The target is a short-chain dehydrogenase from an unclassified Mycobacterium.

Target sequence: MIVLVLDAGTEEGARLARKLLRDGQQVAISSRFATDLVPLMHGYPSDRVLAVAADPADPAQMARLETRVRDYFGADKSYTVASPMLIGRNVAATQLPMSA

Starting minibinder sequence: QKIAKENIELEIVYYEDDGFPKNLEIQGTPEQLAKQLEAFKPLKFKIEIKIKNKKLSKKTKKEILKLLKKNGVDKEIIKKVEKALKKQ

This is the structural model for those sequences.
């Protein structure tokens, strides 16, 4: 399974991304600022992690981000979107349909 | 803002001391790209820069370079971006 972690520059997003990488998953990480993503990639080969800086307020950039995640890890693979900022009390993963 | 600007897709490939080459991708308008690259002040590691867009307008290429210089982006990074833009 592939996980796209949004807001990976936040403490919660970074913690989630690190956990998922440690657990052996393929992880895409995104933040408004590219420098937020640099430390999260340390120690992992490029086939485990994809880092893309994109503006979360720009729907076109976010759509391109999702397309890039599919292309990078496999266009026919499913992935889940996780955002630490979407659910009030806890970090939650949201599964998005890959074919829809 | 509804003003659509050409979206730049840039890739930085760099090498850390962990033995793995890293790919860091940046999406954004020319202004956003310049701000992102400003944060990469003199780097300790060697980098490569690629422009992933298949075709960027000549006006956009000029705007990118102007904004990189205006924002004080490291001159070696500007040079690498300029070379990547010319390969299109």
């Amino acid at each position: 399974m592939i996980v796209l972690v949004l807001d990976a520059g936040t403490e919660e997003g970074a913690r989630l991304a690190r956990k998922l990488l440690r657990d052996g998953q393929q992880v895409a990480i995104s933040s408004r600022f590219a420098t937020d993503l640099v430390p999260l990639m340390h120690g992992y080969p490029s086939d485990r992690v994809l880092a893309v800086a994109a503006d979360p307020a720009d729907p076109a950039q976010m759509a391109r981000l999702e397309t890039r995640v599919r292309d990078y890890f496999g266009a026919d693979k499913s992935y889940t979107v996780a955002s630490p900022m979407l659910i009030g009390r806890n970090v939650a993963a949201t599964q998005l349909p890959m074919s829809a | 803002q509804k003003i659509a600007k050409e979206n730049i897709e840039l890739e930085i490939v760099y090498y850390e001391d962990d033995g793995f080459p890293k790919n860091l991708e940046i999406q954004g308008t020319p202004e956003q790209l310049a701000k992102q690259l400003e944060a990469f002040k003199p780097l300790k590691f060697k980098i490569e820069i690629k422009i992933k867009n298949k075709k960027l307008s000549k006006k956009t290429k000029k705007e990118i370079l102007k904004l990189l210089k205006k924002n004080g982006v490291d001159k070696e990074i500007i040079k690498k971006v300029e070379k990547a833009l010319k390969k299109q």

All structures and binding outcomes described here are computed predictions, and none comes from an assay.

## Design 1: I26W+Q32H+Q36D

In the starting binder, our first baseline, I26 on strand 2 rests against target A34 and A53. On helix 1, Q32 hydrogen-bonds to target D55 and Q61, while Q36 bonds to the backbone of target R32 and A34 and touches F33.

In silico, the variant's affinity declines sharply relative to the baseline. W26 reaches only A53, H32 bonds to R32 instead of its old partners, and D36 hardly engages. Tryptophan may be too bulky here, and aspartate lacks glutamine's hydrogen-bond donor, but the edits cannot be judged separately.

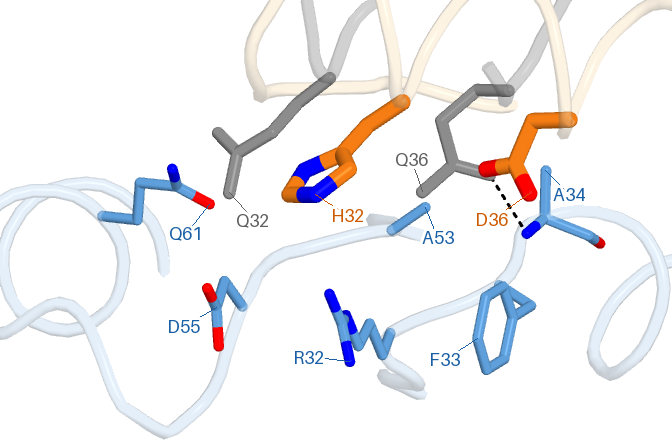
Q36D and Q32H are shown near target R32, F33, A34, D55 and Q61, with old side chains in gray, new ones in orange and target residues in blue. Only one of the repeated predictions is pictured each time, with dashes for its possible hydrogen bonds; the text counts only contacts that most of the models share.

## Design 2: F20T+E25T+G28A

Binder loop residue F20 lies against target G43, Y44 and P45. On strand 2, E25 pairs backbone to backbone with target A51 and A53, touches V52 and forms a salt bridge with R68. Binder G28 grazes target Q61.

The edits keep predicted affinity at about baseline and are not retained. T25 preserves the backbone pairing without the salt bridge, A28 adds little, and both T20 and nearby binder D18 lose contacts. The salt bridge and these loop contacts therefore look dispensable.

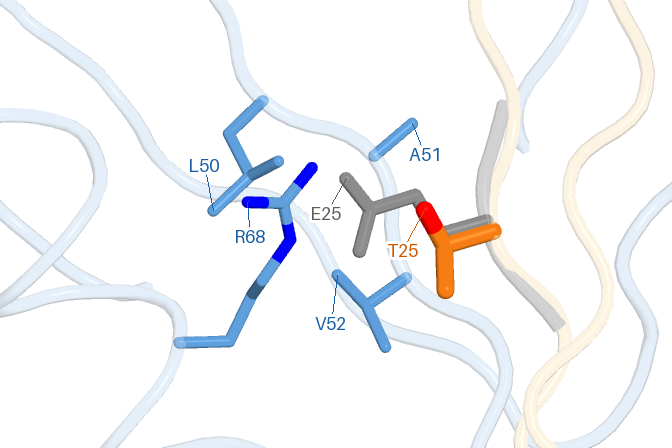
E25T is shown with target L50, A51, V52 and R68.

## Design 3: E16M+L24F+F40L

Binder loop residue E16 hydrogen-bonds to target H42. L24, on strand 2, sits among target A34, L37, M41 and A51, and F40, on helix 1, covers target A34 and T35.

The predicted outcome for engagement of the target is a large loss. M16 trades its hydrogen bond for nonpolar contact, F24 adds target V38, and L40 loses A34. Binder Y14 also leaves target M41. Perhaps the larger ring at position 24 crowds a patch that leucine already fits, although the other edits may share the cost.

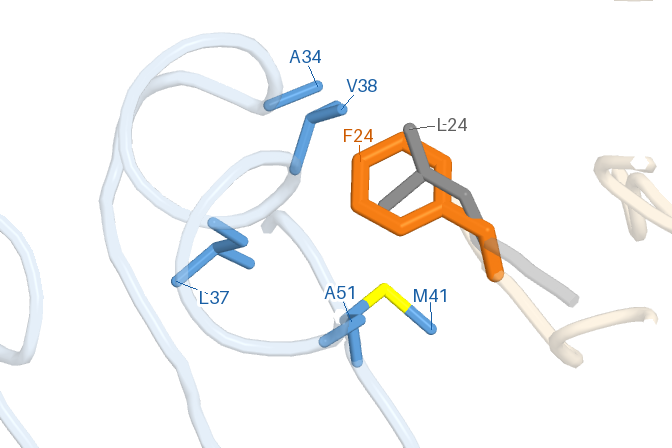
L24F is shown among target A34, L37, V38, M41 and A51.

## Design 4: F20T+Q36N

This design removes the binder's F20 ring from target G43, Y44 and P45, and shortens Q36, which bonds to the backbone of target R32 and A34.

Should the binder carry these edits, its affinity is expected to hold steady, so the baseline stays. The loop again loses contacts, while N36 reproduces those of glutamine. An amide group seems to matter more at position 36 than exact length.

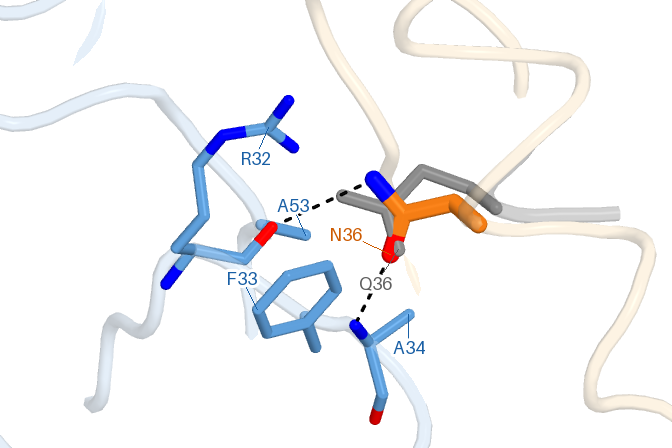
Q36N is shown beside target R32, F33, A34 and A53.

## Design 5: L24R+E25D

Both edits fall on binder strand 2, where L24 occupies the nonpolar patch around target L37 and M41, and E25 pairs with the target strand and reaches R68.

If these edits go ahead, the baseline is predicted to be by far the better binder. The variant has no reliable modelled placement, so its contacts cannot be read. Burying arginine's charge in a hydrophobic patch is a plausible cause, and aspartate's low preference for strands may add to it.

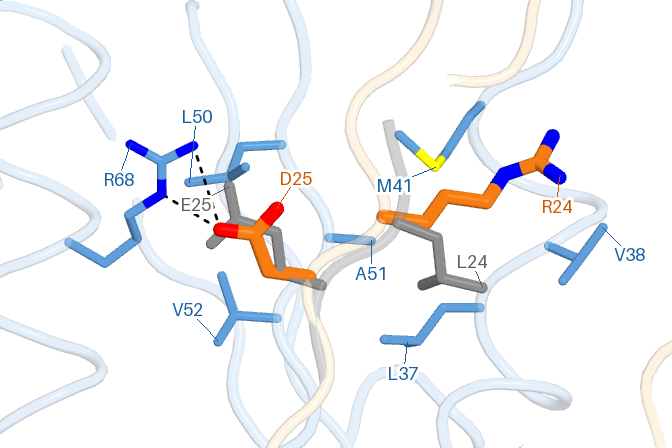
L24R and E25D are shown with target L37, M41, A51, V52 and R68.

## Design 6: F20T+N23T+Q27F

Alongside F20, which lies on the target loop around Y44, two binder strand 2 residues change. N23 only brushes target M41, A51 and Y72, and Q27 makes a backbone hydrogen bond with target A53.

If these edits are introduced, the computed verdict for binding is essentially no change, and the starting design remains the baseline. F27 keeps the backbone bond and spreads across target V52, A54, Q61, R64, L65 and R68, while binder D18 and T20 lose contacts. The ring may bring a gain that the other edits offset, or simply add little here.

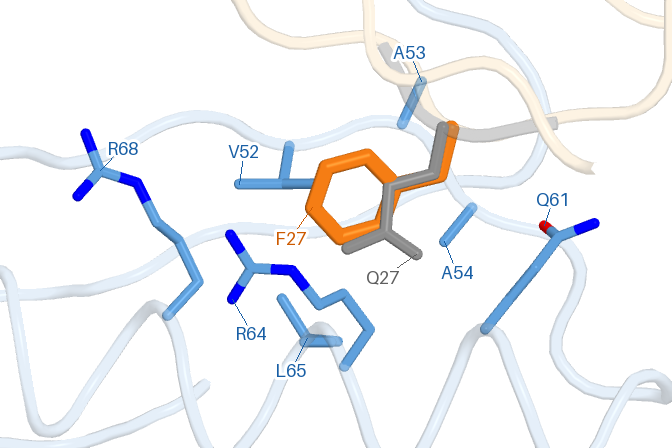
Q27F is shown against target V52, A54, Q61, R64, L65 and R68.

## Design 7: K22Q+I26E+A39L

On binder strand 2, K22 hydrogen-bonds to the backbone of target M41 and Y44, and I26 touches target A34 and A53. A39, on helix 1, skims target T35.

In silico, this variant's affinity falls far below the baseline. Q22 loses the bond to M41, E26 loses contact with A53, and L39 reaches target F33. A carboxylate beside the target's alanines probably sheds water without finding a charged partner, and the lost lysine bond may also contribute.

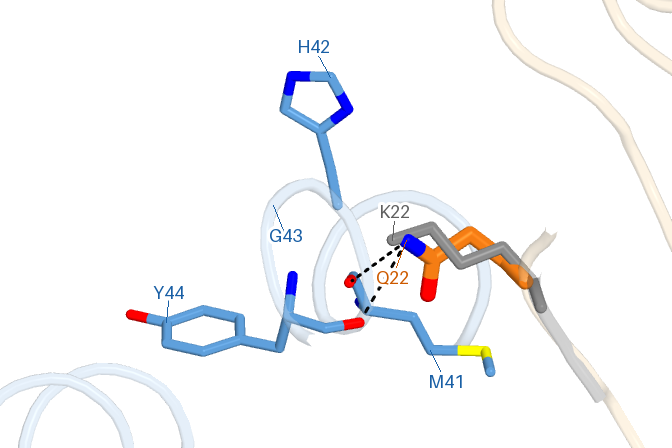
K22Q is shown with target M41, H42, G43 and Y44.

## Design 8: Q27F+G28A+F45M

Binder Q27 offers only its backbone bond to target A53, and G28 lightly touches target Q61. F45, in a binder loop, has no lasting target contact.

Against the baseline, these edits raise predicted affinity, and all three are carried forward. F27 lies across target V52, Q61, R64, L65 and R68, while A28 and M45 add no direct contact. Binder N7 gains a hydrogen bond to target Q61, and binder E9 meets target R64. The ring probably helps by covering nonpolar surface between the target's strand and helix, but it gives no net gain in design 6, so it cannot take sole credit.

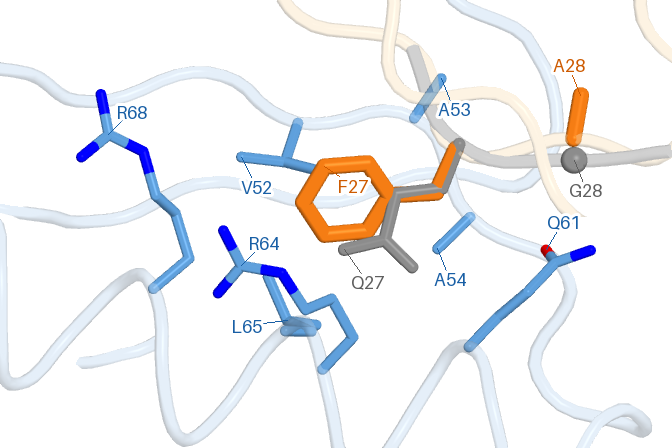
Q27F and G28A are shown near target V52, Q61, R64, L65 and R68.

## Design 9: K35E+Q36N

On helix 1 of the new baseline, K35 makes no sustained contact, while Q36 bonds to the backbone of target R32 and A34.

The modelled outcome for engagement is about unchanged, and the edits are set aside. E35 forms a salt bridge with target R32, and N36 again preserves the amide's bonds. Surface salt bridges compete with water, which may explain why this one brings no evident benefit.

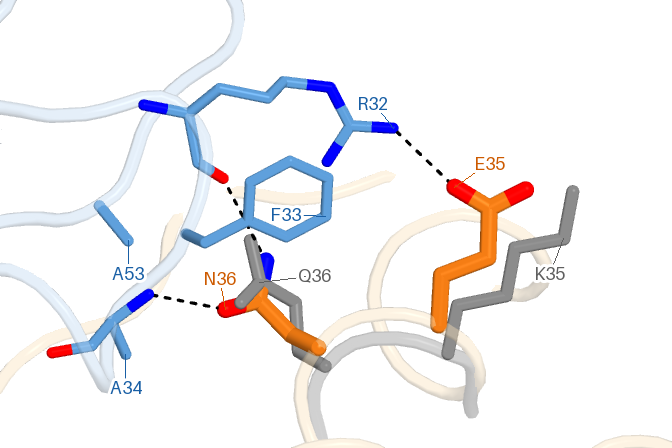
K35E and Q36N are shown beside target R32, F33 and A34.

## Design 10: Y14K+E25R

In the baseline, Y14 on strand 1 leans on target V38 and M41, and E25 pairs its charge with target R68.

Should the binder carry these edits, its affinity is predicted to fall. K14 loses M41, and R25 keeps the backbone pairing but puts a positive charge next to R68. Repulsion may cost more than merely removing the salt bridge, and poorer coverage of M41 could also matter.

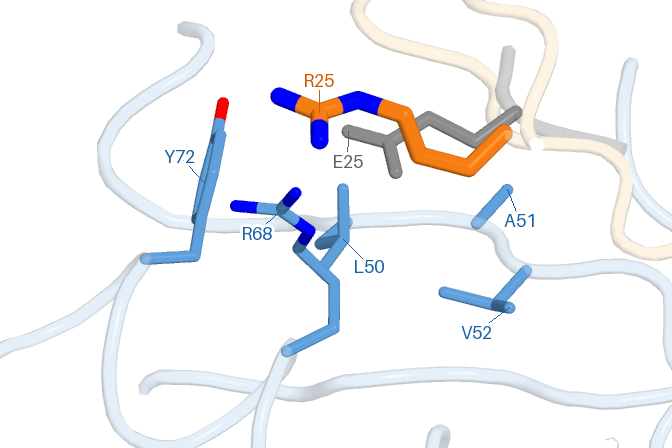
E25R is shown with target A51, V52, R68 and Y72.

## Design 11: K22I+F27S+A39S

Binder K22 bonds to the backbone of target M41 and Y44, F27 spans target V52 and the helix around L65, and A39 just reaches target T35.

If these edits go ahead, the baseline is expected to remain the better binder. I22 still touches M41 but cannot make lysine's hydrogen bonds. S27 retains only its backbone bond and contact with target Q61, and S39 stays marginal. The lost bonds and lost aromatic coverage are both plausible causes.

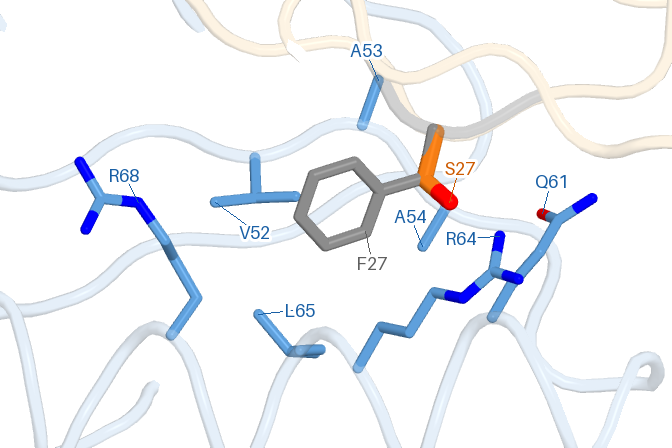
F27S is shown facing target V52, Q61, R64, L65 and R68.

## Design 12: D18S+L24M+F27I

Binder loop residue D18 contacts target H42 and G43. L24 sits among target A34, L37, M41 and A51, and F27 stretches from target V52 to the neighbouring helix.

With these edits introduced, the predicted verdict for binding is impairment. S18 disengages, M24 touches only target A34 and V38, and I27 keeps most of the ring's partners but loses target R68. Both strand positions remain hydrophobic, which suggests that shape matters as well.

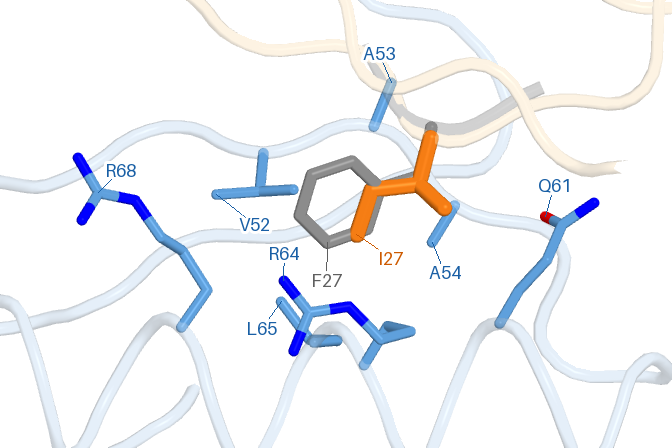
F27I is shown with target V52, Q61, R64, L65 and R68.

## Design 13: D18E+E25N

Binder D18 touches target H42 and bonds to the backbone of G43, while binder E25 holds the salt bridge to target R68.

In silico, the variant's affinity is on par with the baseline, which stays in place. E18 hydrogen-bonds to both H42 and G43. N25 keeps the strand pairing and hydrogen-bonds to R68, while binder E9 takes over the salt bridge. These replacements may balance the contacts lost at binder F20 and K22.

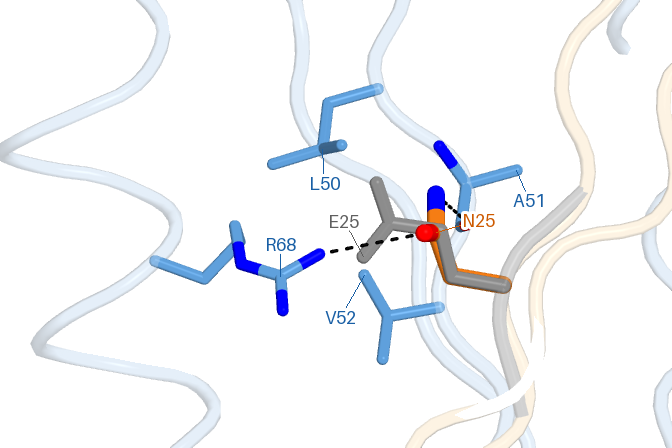
E25N is shown beside target L50, A51, V52 and R68.

## Design 14: E25A+I26M+A28S

Along binder strand 2, the E25 side chain meets target V52 and R68, I26 touches target A34 and A53, and A28 grazes target Q61.

Relative to the baseline, these edits lower computed affinity. A25 keeps the backbone pairing, M26 loses A53, and S28 remains peripheral. Binder E11 picks up a salt bridge to R68, so charge alone is an unlikely explanation. Alanine and flexible methionine may support the paired strand less well.

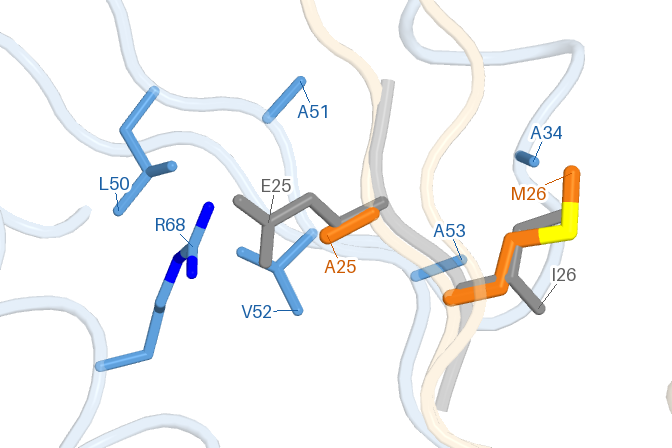
E25A and I26M are shown with target A34, A51, V52, A53 and R68.

## Design 15: D18G+F20K

Both edits alter the binder loop, where D18 and F20 together cover the target stretch from H42 to P45.

The predicted outcome for engagement is no appreciable change, and neither edit is kept. G18 and K20 make no persistent target contact. As the F20T designs also suggest, this part of the loop appears to touch the target without contributing much.

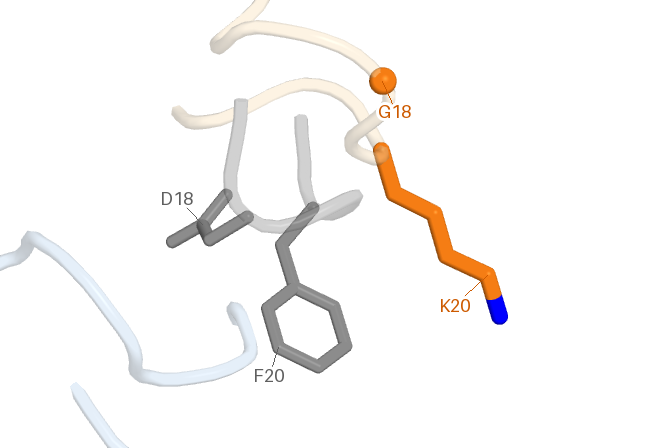
D18G and F20K are shown with the old binder laid onto the new pose and no target residue close enough to draw.

## Design 16: E25T+I26V

Binder E25 pairs with target A51 and A53 and bridges to R68, while its neighbour I26 rests on target A34 and A53.

Should the binder carry these edits, its affinity is predicted to rise, and this design becomes the baseline. T25 preserves the pairing, and V26 touches only A53. Binder E9 now bridges to R68, and binder L43 and M45 reach target T35 and V38, respectively. Threonine and valine are both beta-branched and favor strands, and the smaller valine may let nearby residues settle closer. E25T is also part of the neutral design 2, so the gain may depend on valine or on the combination.

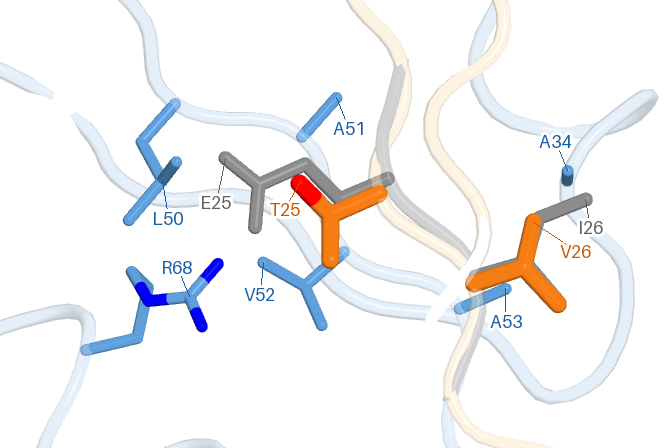
E25T and I26V are shown near target A34, A51, V52, A53 and R68.

## Design 17: N23T+A39G

Both binder residues are peripheral: N23 on strand 2 brushes target M41 and A51, and A39 on helix 1 skims target T35.

If these edits go ahead, the baseline is predicted to be the stronger binder, so it stays. T23 and G39 remain marginal, but binder L43 and M45 lose their new contacts. Glycine may loosen the helix that positions them, although the edited residues' own contacts do not explain the result.

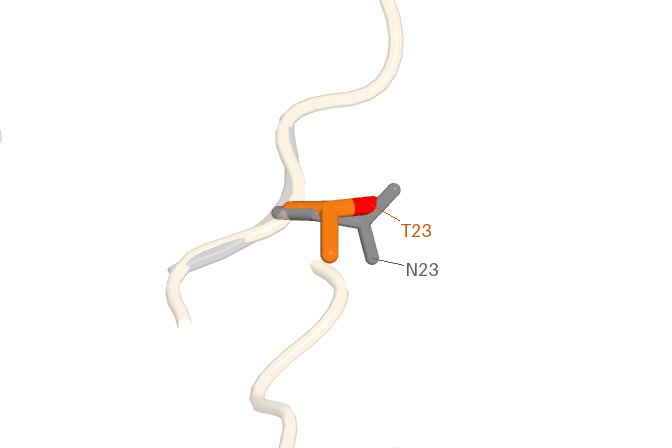
N23T is shown with no target residue close enough to draw.

## What the predictions favor

The best design overall is design 16, which carries E25T+I26V+Q27F+G28A+F45M. It has a confidently modelled interface and is predicted to bind better than the start.

Final sequence: QKIAKENIELEIVYYEDDGFPKNLTVFATPEQLAKQLEAFKPLKMKIEIKIKNKKLSKKTKKEILKLLKKNGVDKEIIKKVEKALKKQ

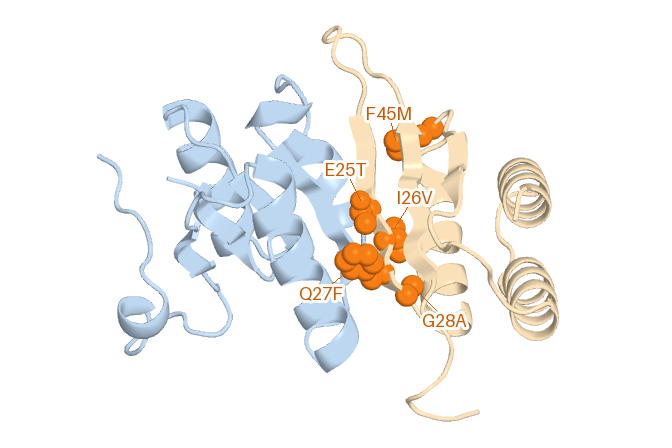
The final complex is shown with the target in pale blue, the binder in pale orange and side chains that differ from the start as orange spheres.

The predictions favor a binder strand that pairs with the backbone of target A51 and A53 through binder positions 25 and 27. Along it, they prefer leucine at 24 against target M41, a compact beta-branched hydrophobic residue at 26, and phenylalanine at 27 across target V52, Q61, R64 and L65. Position 25 needs no negative charge, and threonine serves well.

Around that strand, the favored binders keep lysine at 22 and an amide at 36 for hydrogen bonds to the target backbone. They also keep Q32 facing target D55 and Q61, and Y14 and F40 against the target helix that begins at A34. Binder positions 18 and 20 are permissive.

The predictions disfavor designs with charged or bulky aromatic residues at 24 or 26, methionine at either, a positive charge at 25 beside target R68, serine or isoleucine replacing F27, or glycine at 39. Because every design combines edits, these are inferred preferences, best supported at positions 24 and 26, where several different replacements point the same way.